Side-chain chemistry of a minibinder against a phosphonate-binding protein

The starting design is an 80-residue minibinder that lays two helices against its target, the phosphonate transport system substrate-binding protein from the Terrabacteria group. Every structure and binding outcome here is computed, not measured.

Target: MLGRRGFLAGSAAVLAATLAACGRSSPVSSSGGSTGSSGGRGTLSIGAIPDQDPEVLQRLYGTVAGSMSAALDLDVVYQPVTDYGAAVSLFRTGDLDLVWFGGLTGVQARLQTPGAEPIAQRDIDADFHSVFVVNASTGLAPADDLTPLAPLRFTYGSETSTSGRLMPAYFLQEQGVDPQGFPGGPCFSGSHDATLALVASGTYLAGVLNEQVWTSRTADGSVDPAVVEYARTPAYHDYHWLLGPQATERLGDDLAGRLTGYFTGLPADDEVLQLFGAGSFIETEPGNYTQIEEIGRALGLVS

Starting design: SSEEKRERHDAHQELSELAFEVLDELNKAINKASREVRRAKDSGRSRQEIREAQQRLNEARAEFQEVIDEFVKLFAELRR

Backbone model:
Amino acid sequence: MLGRRGFLAGSAAVLAATLAACGRSSPVSSSGGSTGSSGGRGTLSIGAIPDQDPEVLQRLYGTVAGSMSAALDLDVVYQPVTDYGAAVSLFRTGDLDLVWFGGLTGVQARLQTPGAEPIAQRDIDADFHSVFVVNASTGLAPADDLTPLAPLRFTYGSETSTSGRLMPAYFLQEQGVDPQGFPGGPCFSGSHDATLALVASGTYLAGVLNEQVWTSRTADGSVDPAVVEYARTPAYHDYHWLLGPQATERLGDDLAGRLTGYFTGLPADDEVLQLFGAGSFIETEPGNYTQIEEIGRALGLVS
Amino acid sequence: SSEEKRERHDAHQELSELAFEVLDELNKAINKASREVRRAKDSGRSRQEIREAQQRLNEARAEFQEVIDEFVKLFAELRR
């Protein structure tokens, strides 16, 4: 009752009664200046764009942090963030040392942080796709033609998502579909899982999301049968690890090589790779993201 | 039963239309707040005024997300 927002005018009373708003995510508690490094181990803070449910992210990056700590003899600590922009800002300030970015957020971070290094991507990230989904009530059959989506209430993911916003918007525009012209204007659901939920409900009749999330949720049976695949984009590079220059300065000039060796050296049956849904990590380089940078500028998503 | 399935379908469809109406209005508020941020920057307003406009935009986005989260919970309950 205290601190709730009254933005639900016209909402069902049951909806208003169930909000116990703690609307602000806990800020990153970065005490990265900790002098208490155990056993002379340096501290490496890792983060990720929040593209999935927080519980999924916590399990995934908690496991990564533990594996990295053991393998690299570092105190690796995962710091959750609440939105894609926060991940970029905290990377730029040095509050996050190593971040799992999408293609667009990685470009934004690198352009804002001179000396940042892309060090690894998954095998699937070198040939990545966005997946357009529709509610089964539309009666639409899978097709490469995106124009039937134009009259539908449509949702993207996060505004700065590569797979949930940037690349889909580009390919829609390539086919003459105004990426902002959906009925009521497009929704931005905030995450790939939220996109699936809104399409499942029929609140929005179409949406677009990350191929890996779609494949994972389909395989584990958590996708509502009302949500069906409509189309996939052409391939592009997407997710990658980006290392901040302050981490290298603090932890040694060999840090990038050590991190690259750790990721690329993971065996295919390693728990980290299983949780990432990949067969391997491979090296990457800034040139792989030139297309994303150009499209981001063209769509006004890179300043 | 067939009647129970139809009643759940009707309730689900009514909830989804309500959700769209609420989310559409909140989306319009986000768009308005976003234009206010752009206008403040283009007009050369003070850094404090730009920060205040940005804060209002951030609040509108947070409100939108809270409503999405609540509707997602309600839809999950209707399927049970």

On binder helix 1, F20 rests against target R153 and Y204, E17 forms a salt bridge with R153, and N27 hydrogen-bonds to a target loop. On helix 2, F64, I68, V72 and F75 meet target C187, L198, A197 and S201, respectively, flanked by salt bridges from binder R61 and R79. Each round alters the baseline, the best design so far.

Round 1. N27W/R61K/Q65T/L74M replaces three polar partners: N27 hydrogen-bonds to the target backbone at G184 and P186, Q65 does so at S189, and R61 pairs with target E159. Binder L74 only grazes target L15. Predicted binding is far weaker, and the binder cannot be placed reliably. Lost polar bonds or tryptophan's bulk may be responsible.

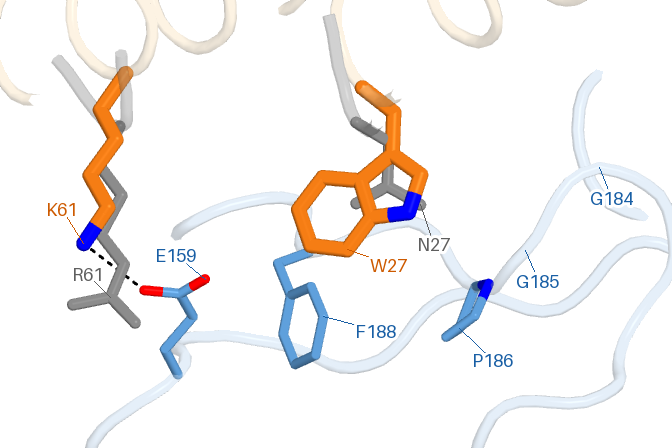
N27W and R61K near target E159, G184 and P186, with old side chains gray, new ones orange and target residues blue. Here and below, any dashes link polar atoms that lie close in one sampled model; the discussion ignores those that don't recur across predictions.

Round 2. In A19L/F20S/E70F, the outgoing alanine touches target T203, the phenylalanine R153 and Y204, and the glutamate L15. The set is expected to hurt greatly, and no dependable arrangement emerges. Serine cannot cover the surface an aromatic ring does, though either enlarged side chain could also interfere.

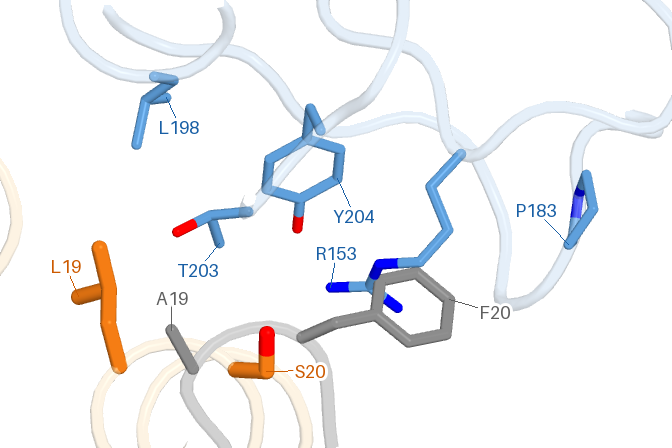
F20S and A19L beside target R153, T203 and Y204.

Round 3. N27H/E63L/R79K changes the loop-bonding asparagine, a glutamate with no regular partner, and the arginine paired with target D224. Predicted binding is essentially unchanged, so the baseline stays. H27 merely brushes the loop, K79 keeps the salt bridge, and L63 meets target L19. The asparagine's hydrogen bonds seem dispensable, unless new packing offsets their loss.

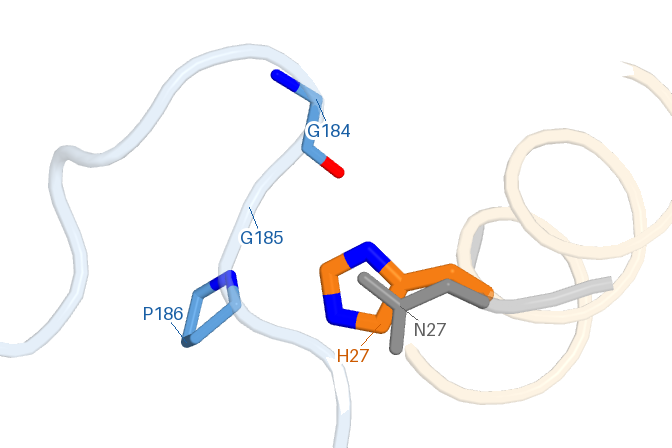
N27H alongside target G184, G185 and P186.

Round 4. E66Q/I68F/E70Y acts on helix 2, where E66 skims target L19, I68 lies against target S189 and L198, and E70 touches target L15. The substitutions are predicted to impair binding. Q66 hydrogen-bonds to the target's L19 backbone and F68 meets target A194 and L198, but Y70 disengages and binder R79 loses its salt bridge. The larger rings may push the helix out of position.

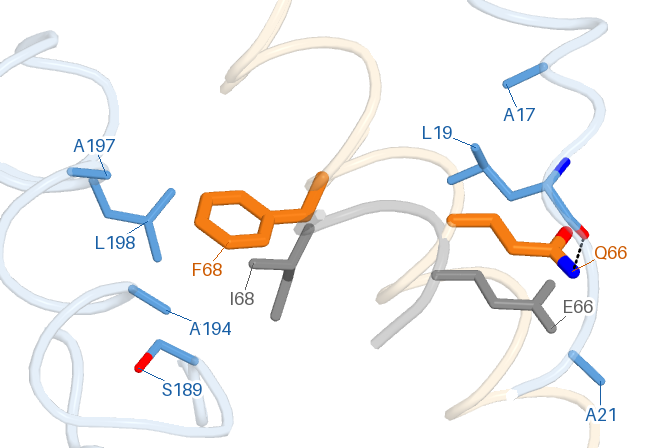
I68F and E66Q with target L19, S189, A194 and L198.

Round 5. F20Q/E63I exchanges the ring on target R153 and Y204, along with the unengaged glutamate. This pair is predicted to diminish binding. Q20 touches target R153 and T203 but not Y204, and I63 finds no partner. As the binder shifts, its D24 replaces E17 in the bridge to R153. Losing aromatic packing is a plausible cause.

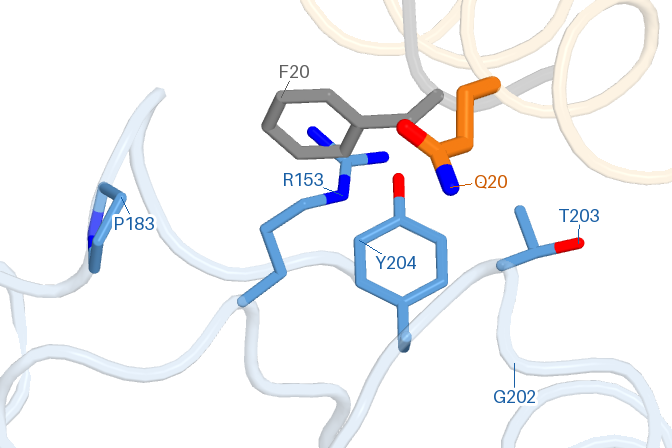
F20Q near target R153, T203 and Y204.

Round 6. I68T/V72I shrinks the side chain on target S189 and L198 and lengthens the one on target A197. It is predicted to improve binding and becomes the baseline. The binder resettles, with T68 still on L198 and I72 on A197. Redistributing bulk across one helical turn may give a closer fit, though neither substitution is tested alone.

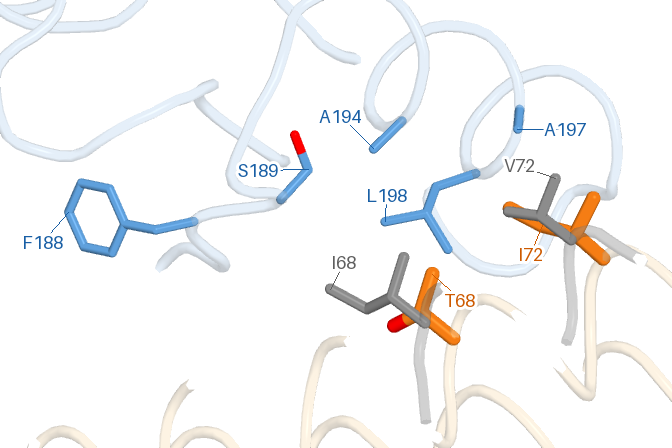
I68T and V72I facing target S189, A197 and L198.

Round 7. Of the residues replaced in N27P/Q55M/E70Y, only N27 now holds a steady contact, a hydrogen bond to the target's P186 backbone. Predicted binding is much weaker, with no trustworthy placement. Proline lacks the backbone hydrogen that a helix relies on, so it may distort helix 1.

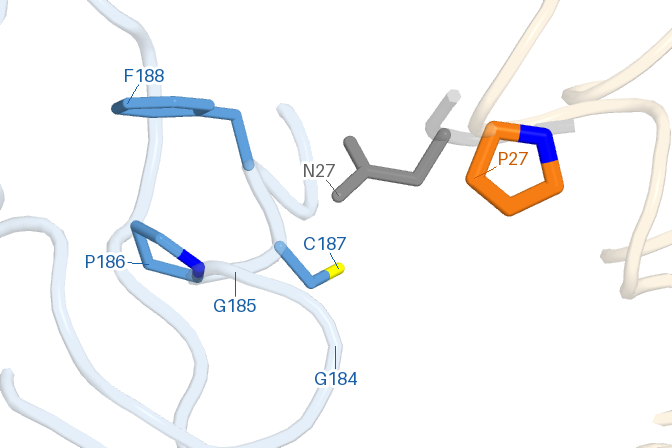
N27P, overlaid on the earlier pose, near target G184, P186 and C187.

Round 8. H12N/F75N puts small amides in place of two rings that both lean on target S201. The change is expected to hurt. N75 still reaches S201, but N12 loses touch and the binder moves. Asparagine may be too short to replace the rings' combined packing.

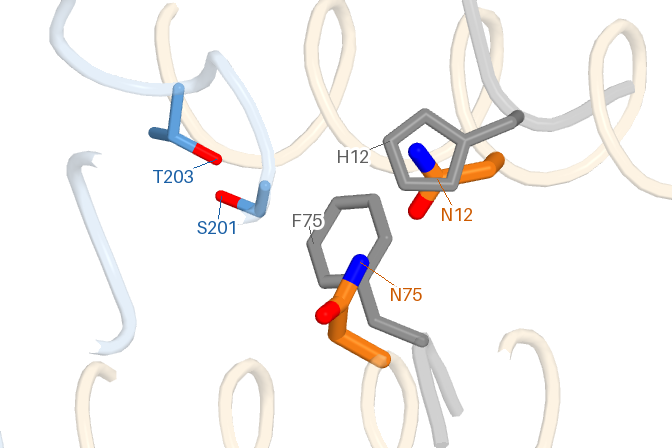
F75N and H12N around target S201 and T203.

Round 9. A19G/F20Y/E63L/F64Y alters residues resting, in order, on target T203, the R153 and Y204 pair, L8 and C187. Predicted binding is weaker. Both tyrosines keep their partners, and Y20 adds a hydrogen bond to the target's P183 backbone. However, G19 hardly reaches T203 and L63 has no lasting contact. Lost packing and glycine's tendency to loosen helices may outweigh the new bond.

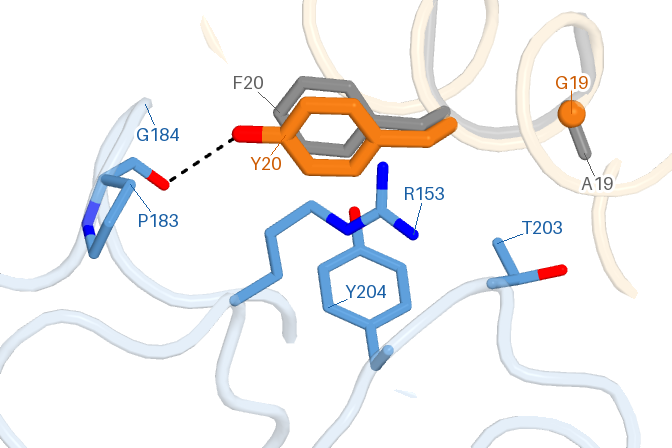
F20Y and A19G near target R153, P183, T203 and Y204, with the old binder overlaid on the new pose.

Round 10. Before S16A/L18Y/V67T/R79H, S16 lightly touches target R153 and S201 through T203, binder L18 and V67 lack steady partners, and R79 pairs with target D224. The set is predicted to boost binding and is carried forward. The pose shifts, A16 remains a glancing contact, and the other three make no firm contact. The contacts do not explain this gain.

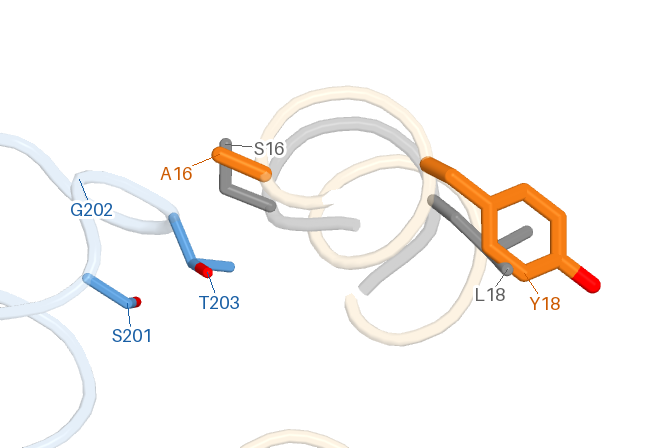
S16A and L18Y, shown with target S201, G202 and T203.

Round 11. F20D/L23F/D24E/F75A changes three residues around target Y204, which binder F20 and L23 press against and D24 grazes, plus the ring on target S201. It is predicted to impair binding severely, leaving the binder's position uncertain. Removing two rings while adding charge and bulk beside Y204 probably disrupts the packing.

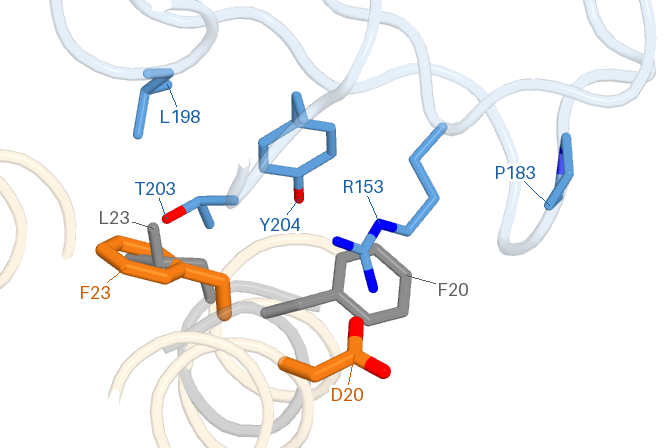
F20D and L23F, overlaid on the earlier pose, beside target R153 and Y204.

Round 12. In L23M/N27V/R38Y/I72M, the leucine contacts target Y204, the asparagine P186 and the isoleucine A197, while the arginine has no fixed partner. Predicted binding is far weaker, and no reliable complex results. Flexible methionines may fit less snugly than branched side chains, but the cause cannot be isolated.

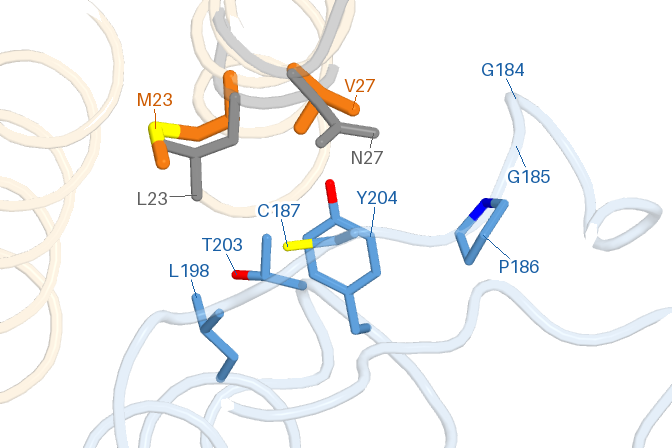
N27V and L23M, overlaid on the earlier pose, near target P186 and Y204.

Round 13. A16F/L23N/F75Y enlarges the alanine skimming target S201 through T203, and adds polar groups to the residues on target Y204 and S201. These substitutions are expected to hurt badly. With no credible pose to inspect, crowding at position 16 and lost hydrophobic contact at 23 are only possibilities.

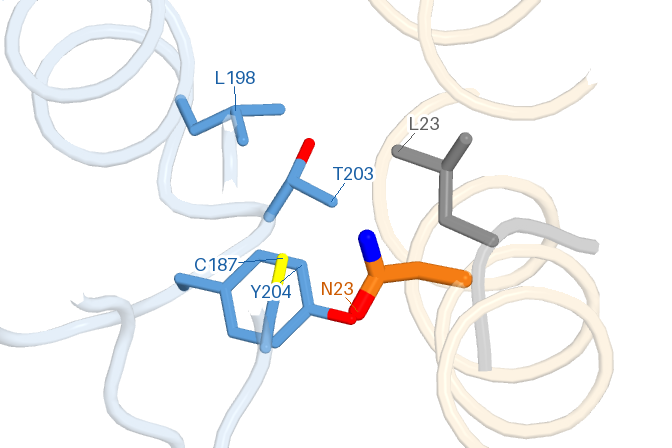
L23N, overlaid on the earlier pose, among target C187, L198, T203 and Y204.

Round 14. H9E/D24V/E63L involves residues with little contact: D24 brushes target G184 and Y204, while binder H9 and E63 have no consistent partner. The combination is expected to help and becomes the baseline. V24 settles on target G184, L63 on target T18 and C22, and F64 also reaches target S189, although binder E17 loses its salt bridge. Replacing carboxylates with nonpolar groups likely extends the packed surface. E63L also appears in rounds 3 and 9 without a net gain, so any benefit may depend on context.

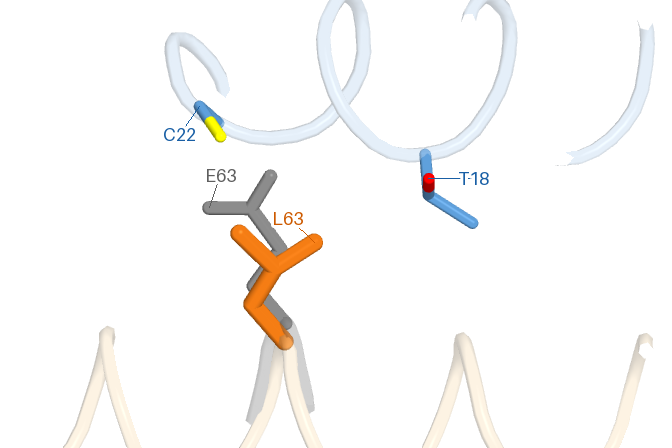
E63L beside target T18 and C22, with the old binder overlaid on the new pose.

Round 15. E14V/V24T/F75H replaces residues lying on target L8, G184 and S201, respectively. It is predicted to diminish binding. T24 and H75 keep their partners, but V14 loses L8, binder H12 loses a hydrogen bond to the target's S201 backbone, and F64 leaves target S189. Shorter reach at 14 or greater polarity at 24 and 75 may unsettle the fit.

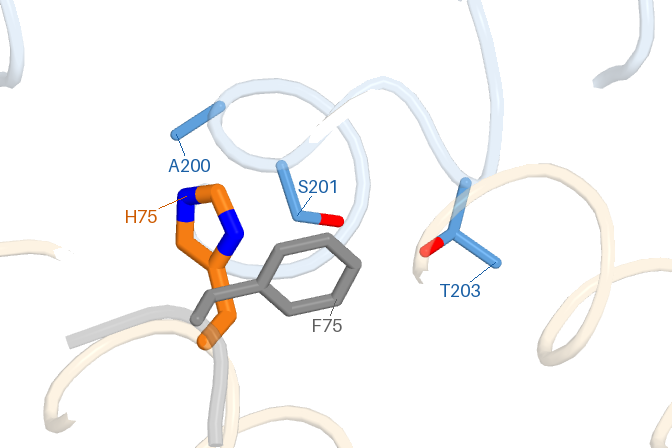
F75H near target A200, S201 and T203.

The best design comes from round 14. It carries H9E/S16A/L18Y/D24V/E63L/V67T/I68T/V72I/R79H, and its predicted binding is far stronger than that of the start.

Final design: SSEEKREREDAHQELAEYAFEVLVELNKAINKASREVRRAKDSGRSRQEIREAQQRLNEARALFQETTDEFIKLFAELHR

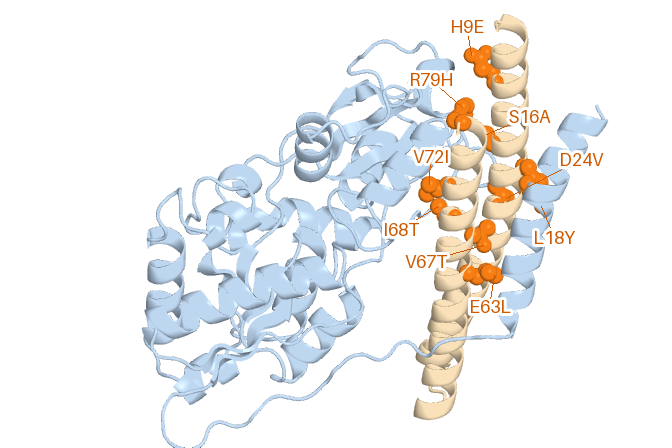
The final complex, with the target pale blue, the binder pale orange and side chains that differ from the start as orange spheres.

The predictions favor a largely nonpolar face against this target, although every substitution is judged alongside others. On binder helix 1, they favor small residues at 16 and 19 beside target T203, phenylalanine at 20 on R153 and Y204, leucine at 23 on Y204, and valine at 24 on G184. On helix 2, they favor leucine at 63 on target T18 and C22, phenylalanines at 64 and 75 on C187 and S201, compact threonine at 68 on L198, and isoleucine at 72 on A197.

Polar links border this face: binder D10 with target R4, H12 with the target's S201 backbone, and R61 with target E159. The salt bridges from binder E17 and R79 appear expendable. Every set that replaces binder F20, L23 or F75 has weaker predicted binding, so those residues are best kept. The predictions also caution against proline or glycine within helix 1 and large rings at binder positions 16, 27 or 68.